# Mutations at the interface between a nanobody and a Streptomyces DUF2511 protein

The target is a DUF2511 domain-containing protein from Streptomyces.

Target sequence: MRTTTPGAAVAAALLLALTTTACTEEEPENEPLPVSSRDFPDGQWPFTVDAGNLTCEEVSVGTALLLEVGGTTYVLNGPATILAEEMGWERMHLIWADDPADSRNKIPTTAVENYAKEHC

The binder is a nanobody (VHH) with this starting sequence: QVKLEESGGGLVQAGRSLRLSCAASEHLDSDYIVGWFRQAPGKERESVAVIALEFDFKSYADSVKGRFTISRDNAKKTLYLQMNSLKPEDTAVYYCAARRVLNRRPISWGQGTQVTVSS

Folding the sequences together gives this model.
């Protein structure tokens, strides 16, 4: 029987306590969904990049939303954020666009989240 | 490194409620994941509740869902754990913790506060 990770890593261990098994052949992952700013009404695309591949992964704390751009995977929601360090995913902040009407705010991600719900 | 100080622990009868507080030495911006953990005697420390601040995403251990609520007050730089319908198995030392999403710095831990639930 193996113990979980050392106590210093317990903040991330919530994610590990619900880990997948490692000894079976993996099923194919969800098919990536190509998305671009043109798929959204003006002002509702929240990213500084023009396009990417949207994916959804079921994880122990919910559904992780991800955008892959040029070999880098960005987290788009809370479940993905909790796993980011372990999975090598990057923060959405690096590609999160300022609201052109008020640069102190970011463009809301609501349109992308709703799009993902319809296609994941 | 942020300093965390827990308070609000104590002895309480089963079925009652208790509210824990965690004061942070500085403002915790959206780059943090924060939460509550607990350790009962002879057991490993376990996650109780966490918030990924950027998305205000909250996650709870199955054993406390529906009974415990994590929240925060940014103006007071304080994280809370409302613990309702307490059970003897909730007896533990409760720790507040904070880490950045990707910064690989060590997790910041508080000193812990004892919660004892008598039947």
């Amino acid at each position: 029987m193996r113990t979980t990770t050392p106590g210093a890593a317990v903040a991330a261990a919530l994610l590990l306590a619900l880990t997948t098994t490692a000894c079976t052949e993996e099923e194919p992952e969800n098919e990536p969904l190509p998305v671009s700013s043109r798929d959204f009404p003006d002002g509702q695309w929240p990213f500084t990049v023009d396009a990417g591949n949207l994916t959804c992964e079921e994880v122990s704390v919910g559904t992780a939303l991800l955008l892959e751009v040029g070999g880098t995977t960005y987290v788009l929601n809370g479940p993905a954020t909790i796993l980011a360090e372990e999975m090598g995913w990057e923060r959405m902040h690096l590609i999160w666009a300022d609201d052109p009407a008020d640069s102190r705010n970011k463009i809301p991600t609501t349109a992308v989240e709703n799009y993902a719900k319809e296609h994941c | 490194q942020v300093k965390l100080e827990e308070s609000g622990g104590g002895l309480v009868q089963a079925g009652r409620s208790l509210r824990l507080s965690c004061a942070a030495s500085e403002h915790l911006d959206s780059d943090y994941i924060v939460g509550w953990f607990r350790q009962a005697p002879g057991k490993e420390r376990e996650s109780v509740a966490v918030i990924a601040l950027e998305f205000d995403f909250k996650s709870y251990a199955d054993s406390v869902k529906g009974r415990f609520t994590i929240s925060r007050d940014n103006a007071k730089k304080t994280l809370y754990l409302q613990m309702n319908s307490l059970k003897p198995e909730d007896t533990a030392v409760y720790y507040c913790a904070a880490r950045r999403v990707l910064n690989r710095r060590p997790i910041s831990w508080g000193q812990g506060t004892q919660v004892t639930v008598s039947s």

Residues are numbered sequentially along each chain, not by an antibody scheme. The site on the target includes the helical residues G78, P79, T81, I82, A84 and E85, the nearby loop residues V61, L76 and N77, and a stretch from W89 to W96. It offers both nonpolar surface and charged side chains, among them E85 and R91.

The effects described here come from a structural model and, though plausible, remain untested predictions. Each trial makes one or more mutations in the template, the best binder design up to that point, and is compared with it.

## Trial 1. Positions 57 and 99

Mutating F to A at position 57 and R to L at position 99 is predicted to weaken binding greatly. In the template, F57 of CDR2 lies against target V61, G78, P79 and I82, while R99 of CDR3 hydrogen-bonds to the backbone of target I82. The variant cannot be placed reliably on the target. Alanine lacks the ring and the leucine side chain cannot donate a hydrogen bond, so either loss could be responsible.

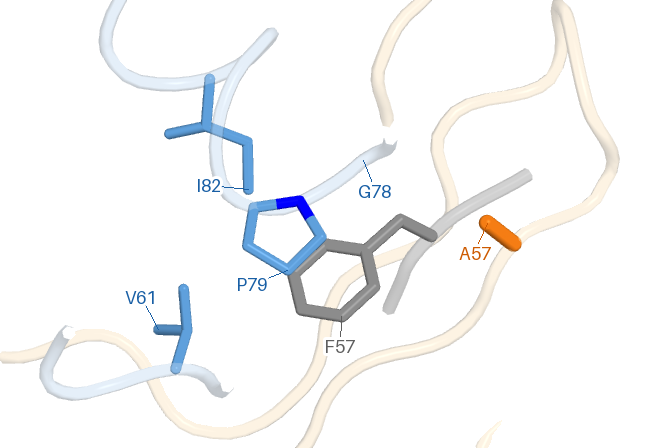
F to A at position 57 beside target V61, G78, P79 and I82, with the old side chain in gray, the new one in orange and target residues in blue. Dashes in these pictures mark polar contacts in a single prediction; a bond that most other predictions lack is treated as absent in the text.

## Trial 2. Position 55

A single mutation, F to S at position 55, is predicted to weaken binding severely. Binder F55, in CDR2, rests on target L76, N77, G78, T81 and M92, and no dependable pose emerges without it. Small, polar serine probably leaves most of this patch uncovered.

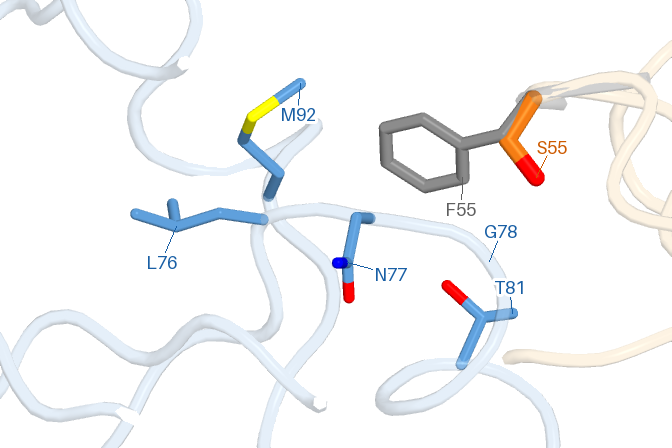
F to S at position 55, overlaid on the template's pose, with target L76, N77, G78, T81 and M92.

## Trial 3. Positions 52 and 101

Predicted binding is far weaker with A to L at position 52 and V to Y at position 101. Binder A52 (CDR2) and V101 (CDR3) both sit against target T81, and the valine also meets target R91. Both replacements are bulkier and may crowd the helix, although the variant's placement is too uncertain to show this.

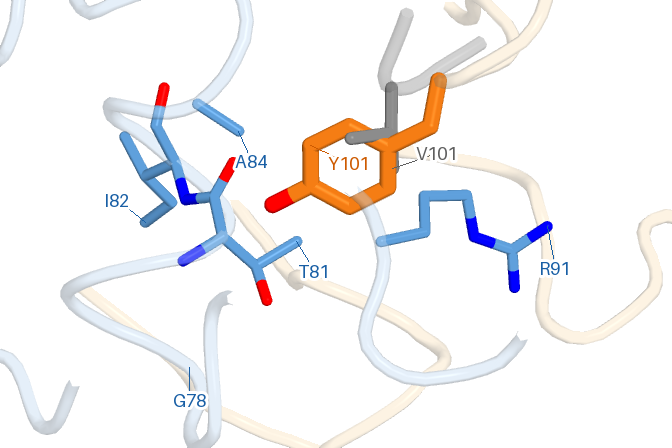
V to Y at position 101, overlaid on the template's pose, with target T81, I82, A84 and R91.

## Trial 4. Position 55

Changing F to M at position 55 is predicted to weaken binding sharply, and the model finds no convincing complex. Methionine is hydrophobic and fairly large, yet like serine it fails to stand in for phenylalanine. Together the two trials suggest that the target surface around L76, G78 and M92 prefers a flat, rigid ring.

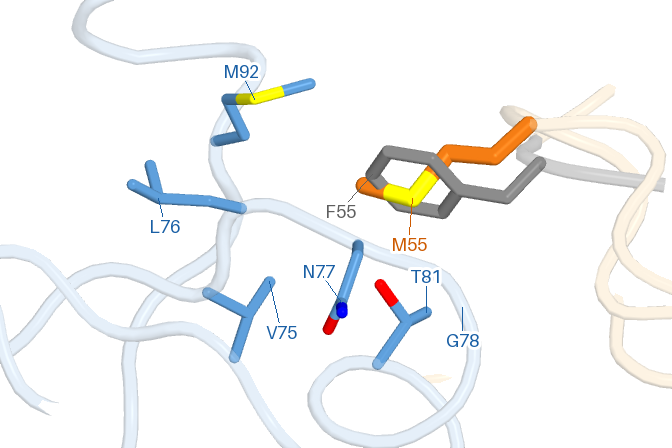
F to M at position 55 among target V75, L76, N77, G78, T81 and M92.

## Trial 5. Positions 57 and 59

This trial pairs F to T at position 57 with S to R at position 59, and is predicted to weaken binding greatly. Threonine can cover little of the target surface that binder F57 spans, from V61 to I82. Binder S59, also in CDR2, only grazes target V61, a nonpolar neighbor that may suit a long, charged arginine poorly. With no reliable pose, both explanations remain inferences.

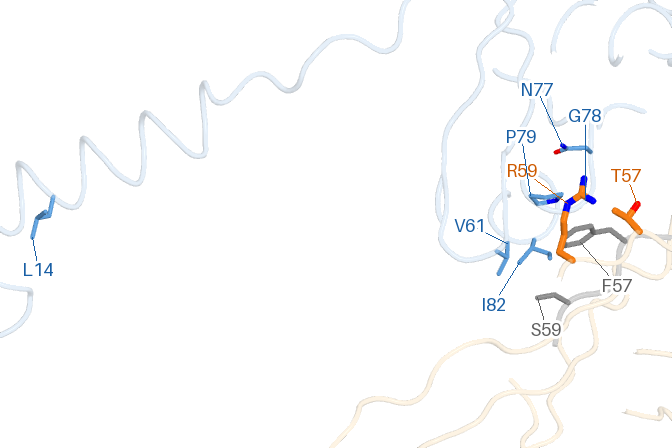
F to T at position 57 and S to R at position 59, near target V61, G78, P79 and I82.

## Trial 6. Position 105

Reversing a charge in CDR3, R to E at position 105, is predicted to strengthen binding. Neither side chain keeps a steady contact with the target, so local contacts do not explain the gain. Two hydrogen bonds appear elsewhere, between binder S30 and target R91 and between the backbone of binder N103 and target E85. The effect may be indirect, through loop conformation or overall charge. This variant becomes the template.

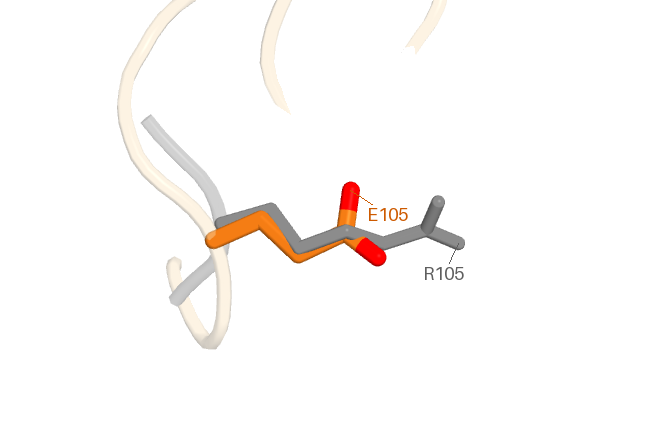
R to E at position 105, with no target residue near enough to be drawn.

## Trial 7. Position 30

With S to D at position 30, predicted binding is essentially unchanged. Binder S30, in CDR1, hydrogen-bonds to target R91, whereas the aspartate only brushes it. Attraction between the opposite charges may roughly offset the lost bond. The template keeps its serine.

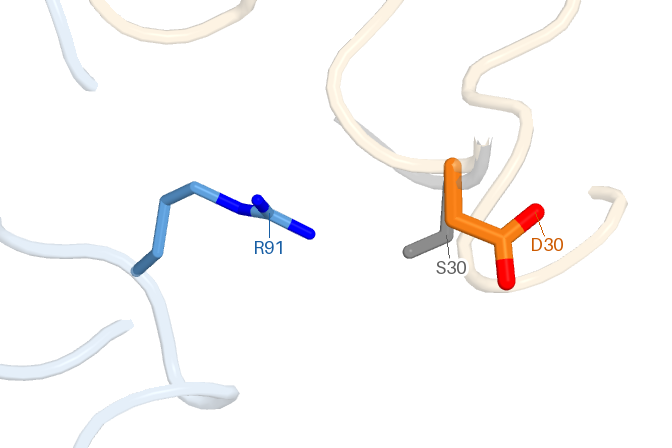
S to D at position 30 next to target R91.

## Trial 8. Positions 31 and 101

Together, D to Y at position 31 and V to G at position 101 are predicted to weaken binding severely. Binder D31 of CDR1 forms a salt bridge with target R91, and binder V101 touches that arginine and target T81. Tyrosine removes the charge, while glycine removes the side chain and may loosen CDR3. Either could explain why the variant has no well-defined pose.

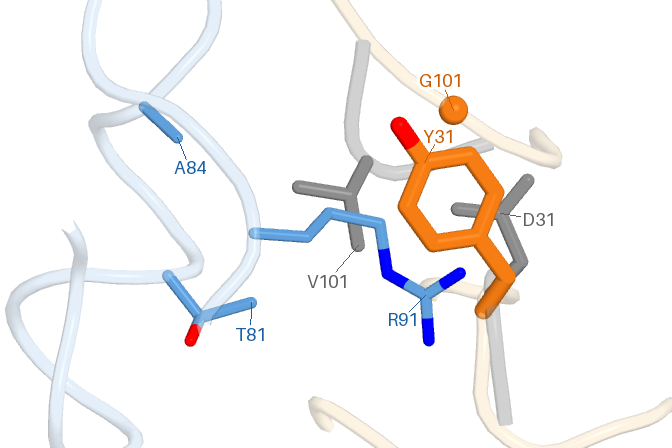
D to Y at position 31 and V to G at position 101, overlaid on the template's pose, with target T81, A84 and R91.

## Trial 9. Positions 33 and 59

For I to M at position 33 combined with S to V at position 59, the prediction is much weaker binding. Binder I33, in CDR1, lies against target T81 and I82, while binder S59 scarcely reaches target V61. Flexible methionine may fit the helix less well than branched isoleucine, but the complex is uncertain and the two effects cannot be separated.

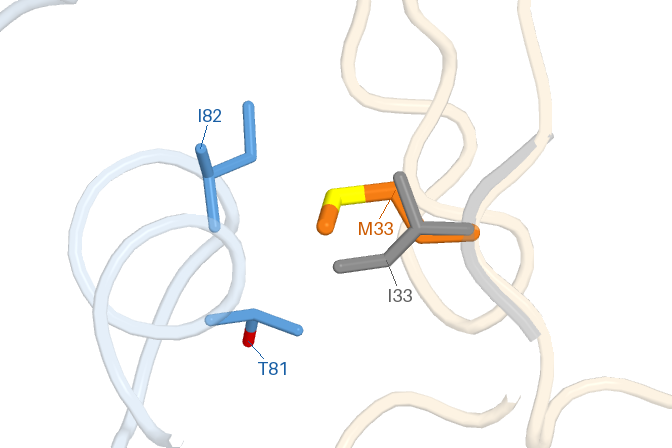
I to M at position 33, overlaid on the template's pose, with target T81 and I82.

## Trial 10. Positions 31 and 59

Mutating D to Q at position 31 alongside S to V at position 59 is predicted to weaken binding greatly. Binder Q31 still leans on target R91 but forms no salt bridge, and binder V59 makes fuller contact with target V61. The pose shifts, breaking the hydrogen bonds from binder R99 to target I82 and from binder N103 to target E85. The lost charge is a plausible cause, though the valine may contribute.

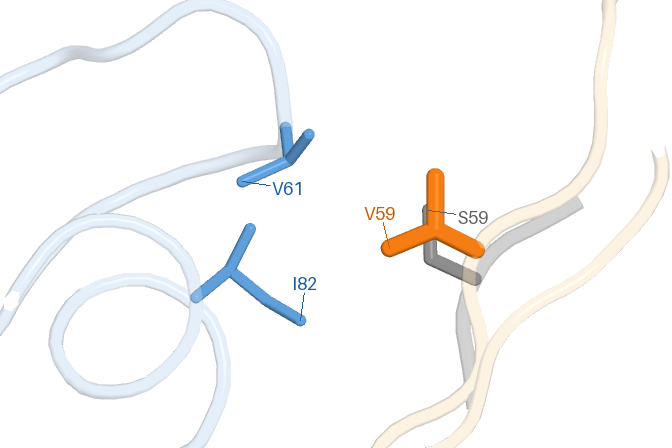
S to V at position 59 beside target V61 and I82.

## Trial 11. Positions 50 and 57

Two CDR2 mutations, V to I at position 50 and F to P at position 57, are predicted to weaken binding sharply. Binder V50 has only marginal contact with target I82, whereas binder F57 covers target V61, G78, P79 and I82. Proline removes the aromatic ring and constrains the backbone, which makes it the likelier cause, but the variant gives no trustworthy pose to inspect.

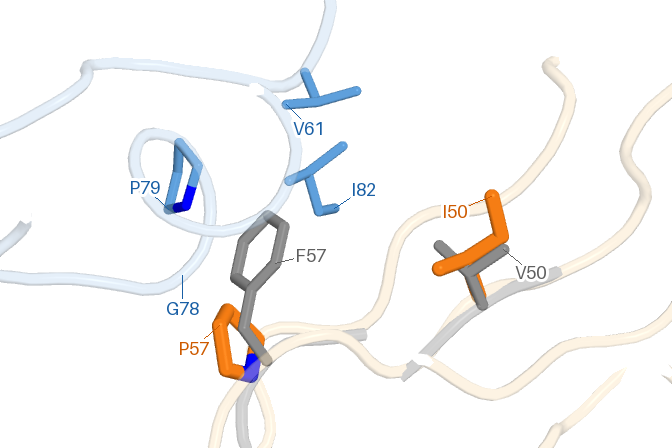
V to I at position 50 and F to P at position 57, overlaid on the template's pose, with target V61, G78, P79 and I82.

## Trial 12. Positions 54 and 102

The combination of E to D at position 54 and L to H at position 102 is predicted to strengthen binding. In CDR2, E54 forms a salt bridge with target R91 and touches target W96; the shorter D54 instead rests on target T81 and hydrogen-bonds to it. In CDR3, L102 contacts target A84 and E90, whereas H102 lies against target E90 and R91 and hydrogen-bonds to the backbone of target W89.

The pose shifts, so that binder F55 leaves target T81 and binder N103 loses its bond to target E85. The new polar contacts may outweigh these losses, though neither mutation can be credited alone. Both join E105 in the template.

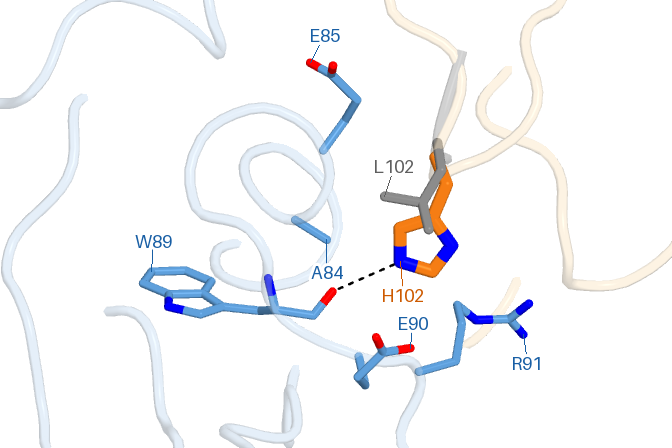
L to H at position 102, with the old binder overlaid on the new pose, among target A84, E85, W89, E90 and R91.

## Trial 13. Positions 31 and 55

D to N at position 31, made with F to M at position 55, is predicted to weaken binding severely. The nanobody adopts a different pose. Its uncharged N31 loses the salt bridge to target R91 and has no stable contact, while its M55 meets target R91 and H93 instead of L76, N77, G78 and M92. Methionine alone is damaging in trial 4, so the cost of the asparagine is unclear.

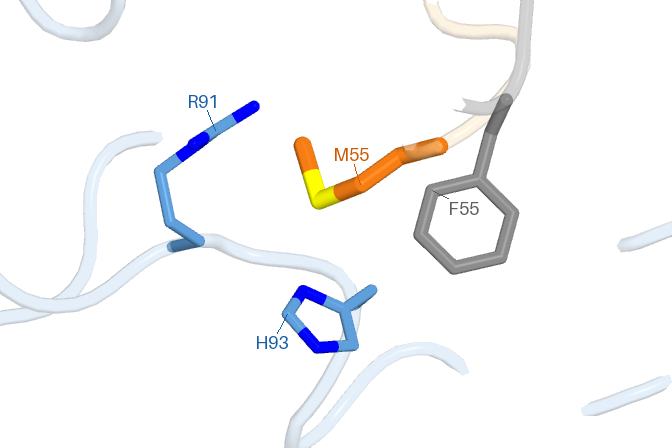
F to M at position 55, with the old binder overlaid on the new pose, beside target R91 and H93.

## Trial 14. Positions 54 and 57

After D to W at position 54 and F to L at position 57, binding is predicted to be far weaker. Tryptophan puts a bulky ring where binder D54 hydrogen-bonds to target T81, and leucine offers no flat face to target G78 and P79. Crowding and lost contact are both plausible, as the model settles on no clear arrangement.

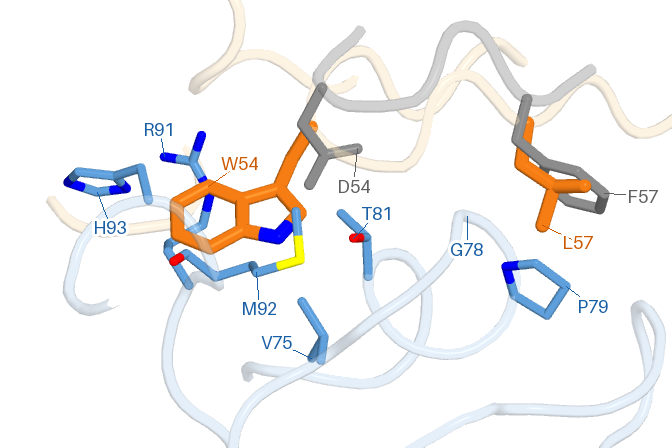
D to W at position 54 and F to L at position 57, overlaid on the template's pose, with target G78, P79, T81, R91 and M92.

## Trial 15. Positions 52 and 59

Introducing A to N at position 52 and S to V at position 59 is predicted to weaken binding greatly, and leaves the pose unresolved. Binder A52 fits against target T81 and I82, where there may be no room for asparagine, much as for leucine in trial 3. However, every variant with valine at binder position 59, beside target V61, also fares poorly, so the cause is ambiguous.

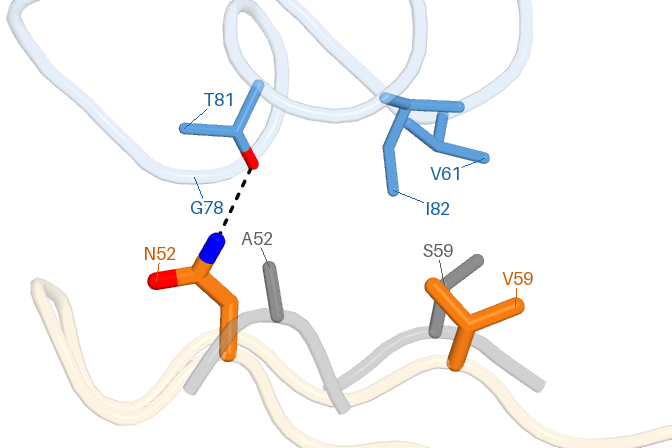
A to N at position 52 and S to V at position 59, near target V61, G78, T81 and I82.

## Trial 16. Positions 30 and 57

Pairing S to D at position 30 with F to Y at position 57 is predicted to strengthen binding. Binder Y57 keeps a ring against target G78, P79 and I82 and adds a hydrogen bond to the backbone of target V61, presumably through its hydroxyl. Binder D30 retains the serine's backbone hydrogen bond to target R91, exchanges the other hydrogen bond for a salt bridge, and also bonds to target H93.

The same aspartate is neutral in trial 7, so either the tyrosine supplies the gain or the altered template and shifted pose now let the aspartate contribute. Both mutations are kept.

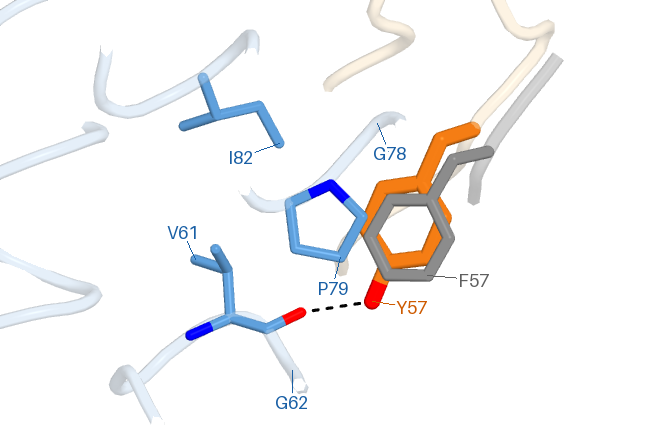
F to Y at position 57 beside target V61, G62, G78, P79 and I82.

## The resulting design and what the target favors

The best design is that of trial 16: QVKLEESGGGLVQAGRSLRLSCAASEHLDDDYIVGWFRQAPGKERESVAVIALDFDYKSYADSVKGRFTISRDNAKKTLYLQMNSLKPEDTAVYYCAARRVHNREPISWGQGTQVTVSS

It differs from the start by carrying D30, D54, Y57, H102 and E105. Its interface is modelled with confidence, and it is predicted to bind far more strongly than the starting nanobody.

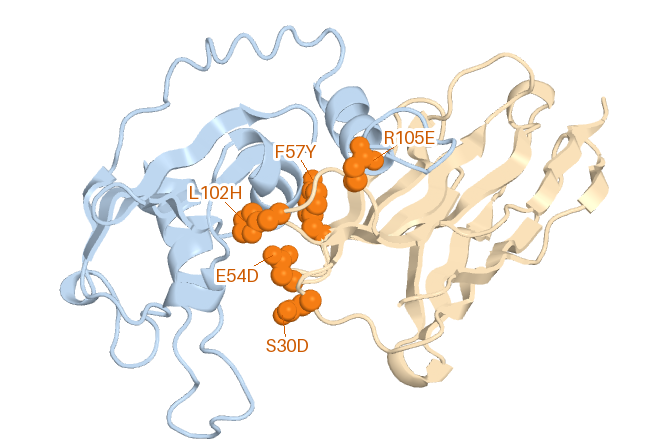
The whole final complex, with the target in pale blue, the binder in pale orange and the side chains that differ from the start as orange spheres.

The predictions favor two aromatic residues in CDR2: phenylalanine at position 55 against target L76, N77, G78, M92 and W96, and tyrosine or phenylalanine at position 57 over target G78, P79 and I82. The evidence is firmest at position 55, where single mutations isolate the effect.

Around target R91, the favored binder has acidic residues at positions 30 and 31, with its V101 and H102 alongside. Its D54 hydrogen-bonds to target T81, its R104 pairs with target E85, and its Y57, R99 and H102 bond to the target backbone. Glutamate is preferred to arginine at binder position 105, despite making no steady contact.

The predictions argue against removing either CDR2 ring or neutralizing binder D31. They also discourage enlarging binder A52, replacing binder I33 or V101 next to the target helix, and putting valine or arginine at binder position 59, although most of these cautions rest on paired mutations.